The surface covered by this minibinder was a patch of strands and loops on a pentraxin family protein from Poeciliinae, where hydrophobic side chains lay among charged ones.

Target sequence: YQMLLLLLLVASCAAIPQNLQGKMFTFPEQTNTAHVRLTTSRQNFNAVTVCFRFFTDLSREYSLFSLAVPSVYNGFLFYKSLNSFDVCVRNTCPKFEGLDFKLNKWHSVCGTWEAASGLAQLWLNGQPSSRKPASKSNINGSIIIALGQDQDSHGGAFDAKQSFVGMMSDLHMWDYRLSPCEIREYATEFGYAKGNVLNWNSLEFQTTGTVLIENNLKNCQ

Starting binder: SEDDEGLSPDERRENRREKLDALFAQYLKAIKELYATYRNPGAPGAAEKARALERLQAELERERAAV

Predicted complex (target, then binder):
Amino acid sequence: YQMLLLLLLVASCAAIPQNLQGKMFTFPEQTNTAHVRLTTSRQNFNAVTVCFRFFTDLSREYSLFSLAVPSVYNGFLFYKSLNSFDVCVRNTCPKFEGLDFKLNKWHSVCGTWEAASGLAQLWLNGQPSSRKPASKSNINGSIIIALGQDQDSHGGAFDAKQSFVGMMSDLHMWDYRLSPCEIREYATEFGYAKGNVLNWNSLEFQTTGTVLIENNLKNCQ
Amino acid sequence: SEDDEGLSPDERRENRREKLDALFAQYLKAIKELYATYRNPGAPGAAEKARALERLQAELERERAAV
Repeated sequence: YQMLLLLLLVASCAAIPQNLQGKMFTFPEQTNTAHVRLTTSRQNFNAVTVCFRFFTDLSREYSLFSLAVPSVYNGFLFYKSLNSFDVCVRNTCPKFEGLDFKLNKWHSVCGTWEAASGLAQLWLNGQPSSRKPASKSNINGSIIIALGQDQDSHGGAFDAKQSFVGMMSDLHMWDYRLSPCEIREYATEFGYAKGNVLNWNSLEFQTTGTVLIENNLKNCQ
Repeated sequence: SEDDEGLSPDERRENRREKLDALFAQYLKAIKELYATYRNPGAPGAAEKARALERLQAELERERAAV
């Protein structure tokens, strides 16, 4: 009965969305275990926008945001390659070069995609890339979203050489393409975004491994 | 502050962002070193690294509170 009561208490605590305003996730180590799993009831998308902020000193490649479905493990992926940001949609991975990414700076990033056009686009610090072909097929199925690891299976198969080390905050996800004005506002304003799929101010998440939740002190711009 | 004298509003925001980014760079380096020390528990200096991290956190908080 005591072990059953403990299990019930743990389960009830894990289900509550949290307001992370003023907070950040810190990933201090290169591992194949540390990540944040995000939860939403949405499973099917004909369009997506994901925005977040991040800070890193990594000179290697890494995964920032990984959404997998059972049929396609790179359903929607933000991956930093040496000379590009890659935004994969259903395993098609256009590369976005020429963006002003610097180590040891806070950046905002948004990735957009619509199945109707098949086009993906990346925005860094409110500055757009060209739009590039990705997938015209919807993202469907039981989604698993991981921050800081690249999914080579549905919910797993992480590679430490692709893991994120740094800080991440202000993550939002929408089931539609944000307008250029909305993306520029995200890049210049804190605390006003409200994703209808994932919302930093009401986020259901679970950390695994060494991931810290810390005060994010960058908000006095 | 003395650093803001004669600057436009845009220049003041840029200077503050640069100062904060520099502090976050020191913070990231420090927290990575602390956790590398924890992974090797025989290694000296964990307490000193933790105190250094606390001082950086306090400096970041003071910078956040500055007008």

The binder's first helix crossed the target's F55, W106 and M167 and reached its P28 and E29, while the second helix rested against target L217. Each mutant was compared with the parent sequence, the best design up to that point. All structures and binding effects here were model predictions, and experiments might show otherwise.

## Mutant 1: positions 20 and 26

Predicted binding improved after L20→R and Q26→R, both in the first helix. Residue 20 moved from target K218 to W106, whose ring can pack against arginine's long side chain; residue 26 made no lasting contact in either form. Binder R17 gained a salt bridge to target E189, binder L53 met target L212, and binder Q57 hydrogen-bonded to target E214. Meanwhile binder I31 left target T26 and L212, and binder R64 left target C220. Neither swap could be credited alone, and both entered the parent sequence.

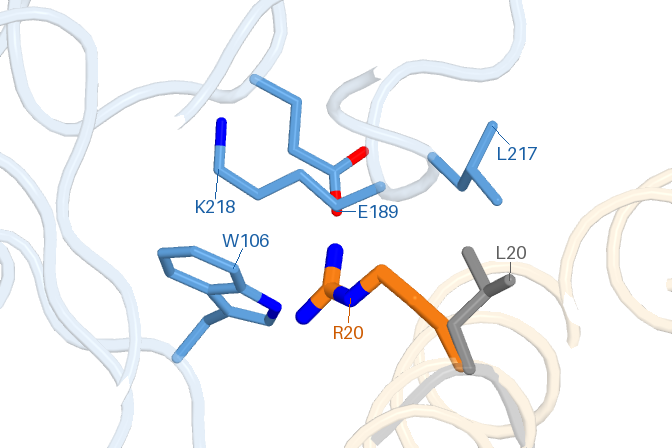
L20→R near target W106, E189, L217 and K218, with the old side chain gray, the new one orange and the target blue. Here and below, any dashes link polar atoms that lie close in one sampled model; the text follows the consensus of the predictions, so the two can differ.

## Mutant 2: positions 21 and 35

Carrying D21→F and Y35→L, the binder was predicted to attach far less firmly, and no reliable pose emerged. In the first helix, D21 had touched target F55 and K105 and hydrogen-bonded to the W106 backbone, which a phenylalanine side chain cannot do. Y35 had spanned target P28, E29, T210 and L212, probably too wide a reach for leucine. Both swaps were discarded.

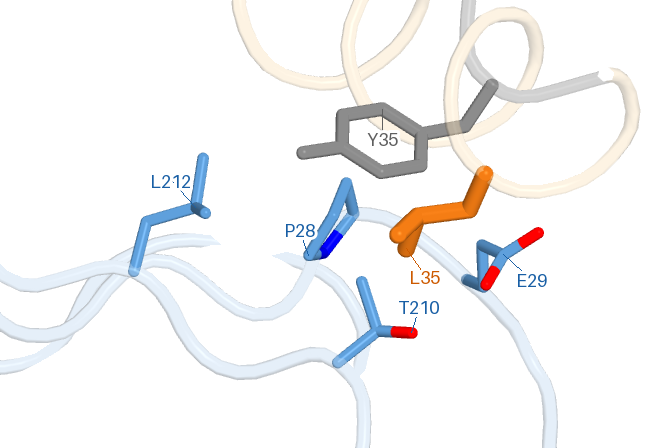
Y35→L laid onto the parent's pose, beside target P28, E29, T210 and L212.

## Mutant 3: position 2

Taken on its own, E2→D appeared binding-neutral in the model. Neither acid held a contact with the target from this terminal loop, and E2 stayed.

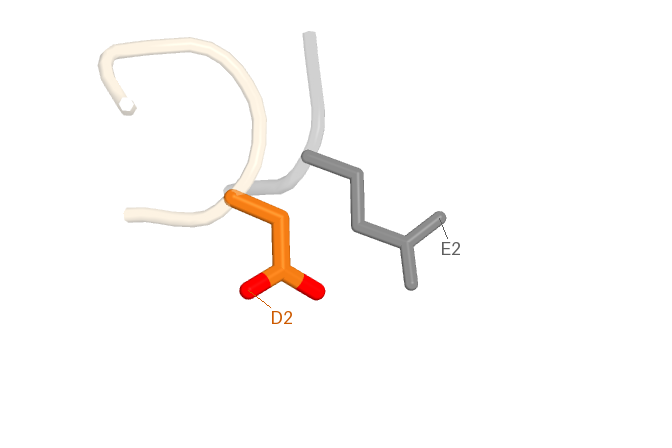
E2→D, with no target residue near enough to draw.

## Mutant 4: position 31

The binder bearing I31→W underperformed the parent sequence in predicted binding. Isoleucine, in the first helix, had rested on target P28; tryptophan instead lay against L212 and E214 and hydrogen-bonded to the latter. Binder V67 reached target C220, but binder Y35 and L53 lost target L212, and binder Q57 lost its bond to target E214. The large indole seemingly gained its contacts at its neighbors' expense, and I31 was retained.

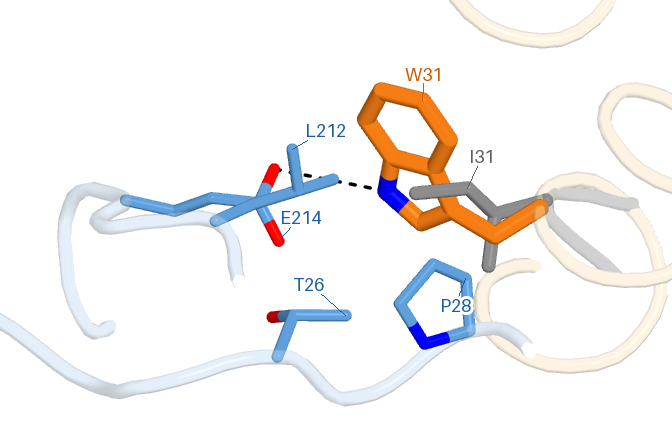
I31→W among target T26, P28, L212 and E214.

## Mutant 5: position 61

With E61→D in place, predicted binding stayed level. The shorter acid only grazed target N215, to which glutamate had hydrogen-bonded from the second helix, so that bond probably contributed little. E61 remained.

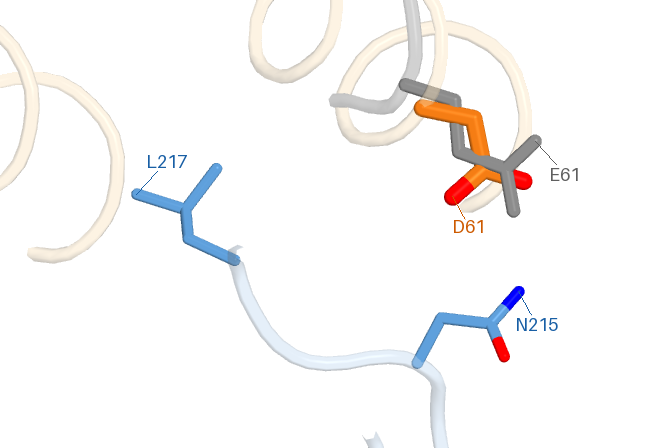
E61→D near target N215 and L217.

## Mutant 6: positions 31 and 60

Computed binding after I31→F and L60→W was essentially unchanged. F31 traded target P28 for L212 and E214. In the second helix, where L60 had lacked a stable contact, W60 met target M24 and hydrogen-bonded to the N215 backbone. Binder R64 also reached target N215, while binder Y27 stopped packing against target E214. Gains and losses may have cancelled, and neither swap was kept.

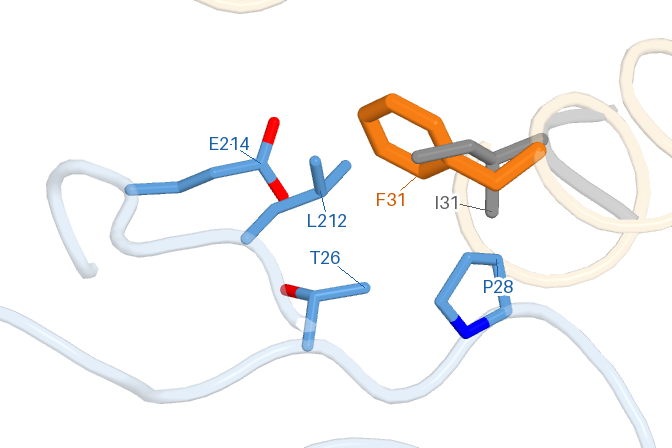
I31→F among target T26, P28, L212 and E214.

## Mutant 7: positions 25 and 32

Carrying A25→D and K32→V in its first helix, the binder was expected to hold far more weakly and could not be placed reliably. A25 had sat against target F55 and N104, plausibly a poor place for a charge. K32 had lain along target V165 and formed a salt bridge with D57, which valine cannot supply. Either swap could have been responsible; both were dropped.

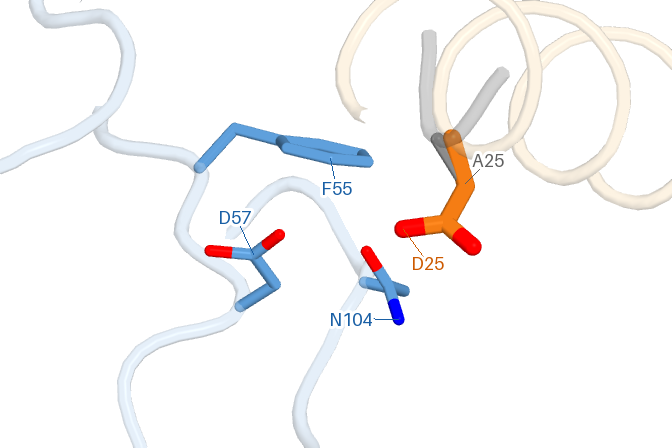
A25→D laid onto the parent's pose, beside target F55, D57 and N104.

## Mutant 8: positions 18 and 24

Taken together, E18→K and F24→L appeared neutral for predicted binding. Residue 18 lost only a glancing touch with target K105. At the center of the first helix, L24 gave up target M24 but kept F55, W106, M167 and L217. Binder L23 and Y27 reached target L217 and M167 respectively, perhaps compensating for the smaller side chain, while binder D21 lost its bond to the target backbone. The parent sequence stood.

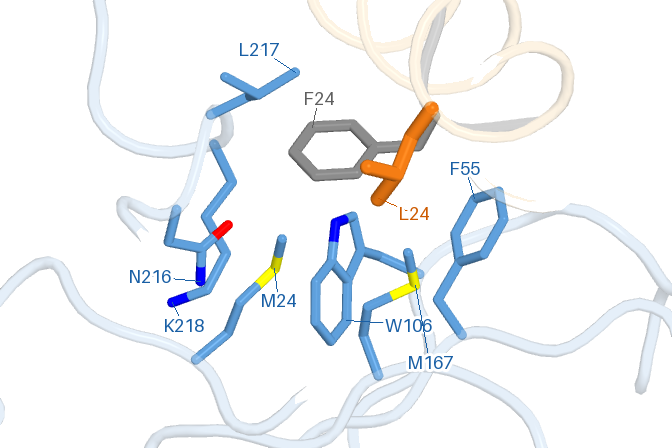
F24→L amid target M24, F55, W106, M167, N216, L217 and K218.

## Mutant 9: position 25

The binder bearing A25→G performed like the parent sequence in the model. Glycine hardly reached target F55 and N104, suggesting that alanine's methyl group added little. A25 was kept.

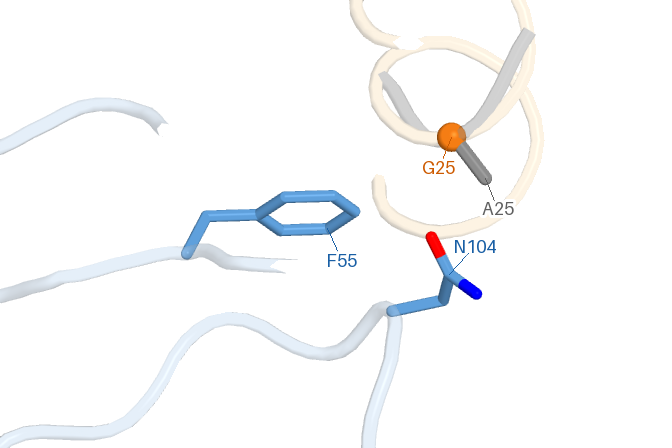
A25→G facing target F55 and N104.

## Mutant 10: positions 57 and 60

With Q57→E and L60→F in the second helix, predicted binding held level. A hydrogen bond to target E214 gave way to a close approach of like charges, while F60 merely brushed target M24 and N215. These contacts did not explain why the repulsion carried no evident cost. Neither swap was adopted.

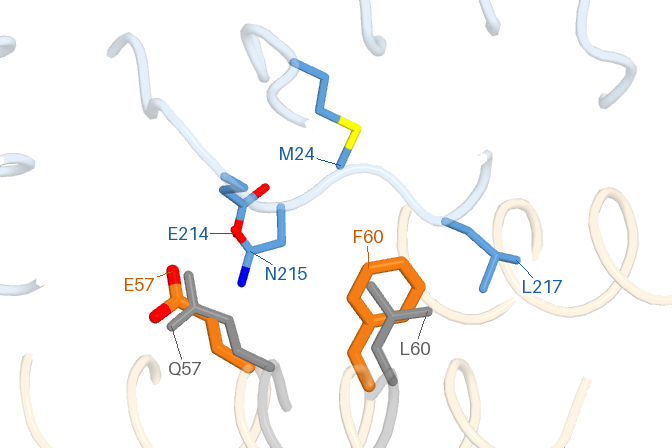
Q57→E and L60→F near target M24, E214, N215 and L217.

## Mutant 11: positions 25 and 39

Predicted binding after A25→Q and R39→P was greatly reduced, with no dependable pose. Glutamine may have crowded target F55 and N104. Proline removed the charge that had paired with target E29 and may have constrained the loop between the binder's helices. The effects could not be separated, and both swaps were rejected.

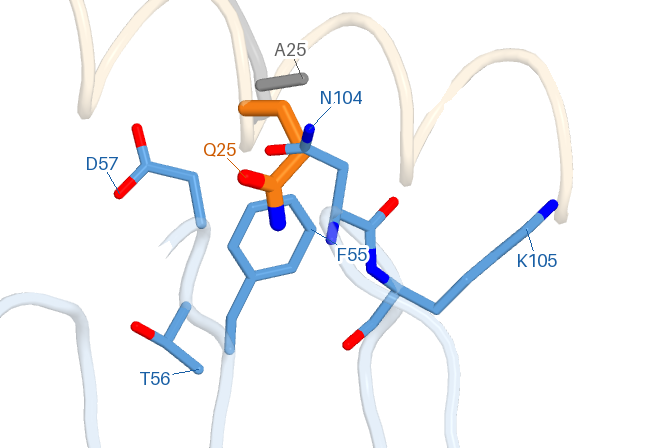
A25→Q laid onto the parent's pose, beside target F55, T56, D57, N104 and K105.

## Mutant 12: positions 32 and 64

Carrying K32→Y and R64→W, the binder was predicted to attach much less firmly, and its placement became uncertain. Tyrosine could not replace lysine's salt bridge to target D57, and tryptophan added bulk where R64, late in the second helix, had leaned on target L217. The lost charge was a plausible but unproven cause. The parent sequence was retained.

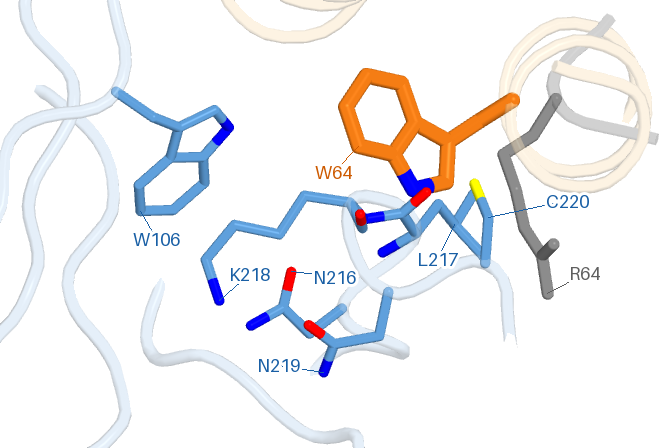
R64→W laid onto the parent's pose, beside target W106 and the N216 to C220 stretch.

## Mutant 13: position 64

Taken on its own, R64→I appeared to favor binding in the model. Isoleucine touched target L217 as arginine had, but a compact hydrophobic side chain probably suited that leucine better. Binder R20 also gained a hydrogen bond to the backbone of target K218. I64 joined R20 and R26 in the parent sequence.

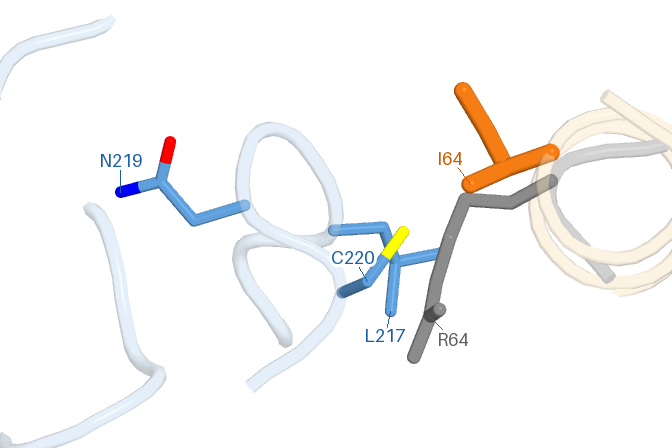
R64→I near target L217, N219 and C220.

## Mutant 14: positions 33 and 49

The binder bearing E33→A and K49→R matched the parent sequence in predicted binding. These positions, one in each helix, stayed clear of the target, although binder L60 now met target L217. Neither swap was carried forward.

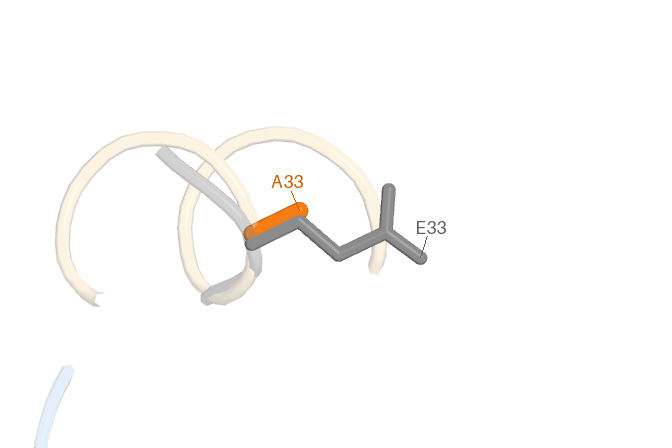
E33→A, with no target residue near enough to draw.

## Mutant 15: position 18

With E18→S in place, modelled binding stayed level. Serine, like glutamate, only skimmed target K105 at the edge of the interface, and E18 remained.

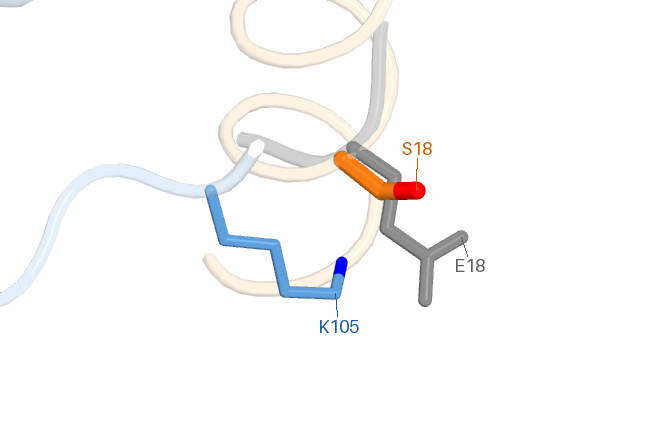
E18→S beside target K105.

## Mutant 16: positions 24 and 28

Computed binding after F24→L and L28→Q fell sharply, leaving no trustworthy pose. F24 had filled the hydrophobic patch around target W106, and L28, a helical turn away, had covered target F55, T56, D57, G166 and M167. Since L24 was tolerated in mutant 8, burying a polar glutamine was the likelier cause, though L28→Q was never tested alone. Both swaps were discarded.

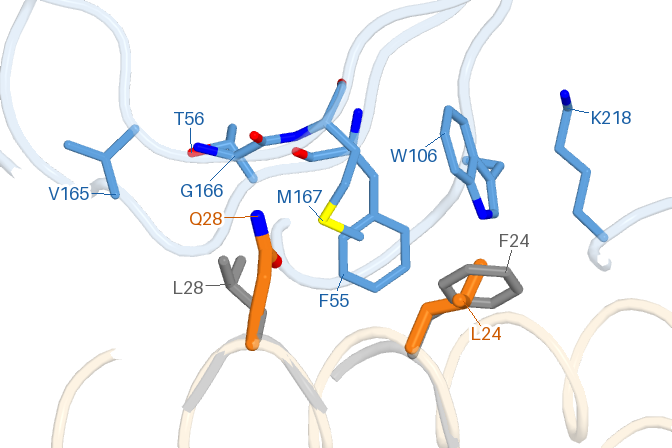
F24→L and L28→Q laid onto the parent's pose, among target F55, T56, W106, V165, G166, M167 and K218.

## The design and its target

The best design was mutant 13, which carried L20→R, Q26→R and R64→I and was predicted to bind better than the starting binder. In its confidently modelled complex, R20 also formed a salt bridge with target E189.

Final binder: SEDDEGLSPDERRENRREKRDALFARYLKAIKELYATYRNPGAPGAAEKARALERLQAELEREIAAV

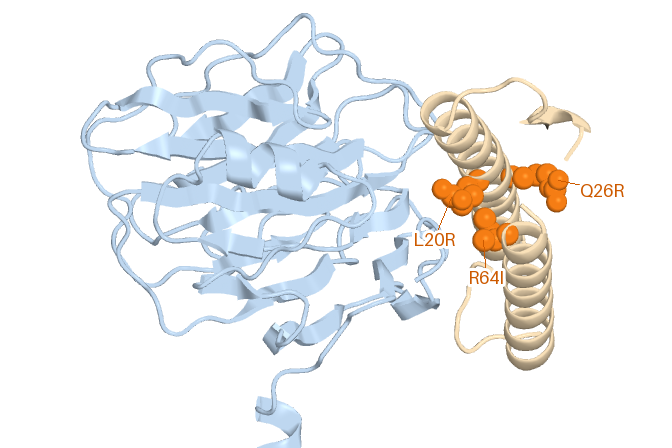
The final complex, with the target pale blue, the binder pale orange and the changed side chains as orange spheres.

The predictions favored a hydrophobic center, with binder F24 and L28 over target F55 and M167, and a small residue at binder position 25. Around it, they favored keeping binder D21 by the target W106 backbone, K32 opposite target D57, and Y35 and R39 near target E29, although these were only ever changed in pairs. Arginine at binder position 20, introduced together with R26, suited target E189 and the K218 backbone, and isoleucine at 64 suited target L217. Binder positions 2, 18, 33 and 49 offered little leverage. The changes to avoid were tryptophan at 31 and, less certainly, a polar residue at 28, a larger or charged one at 25, and loss of the positive charge at 32.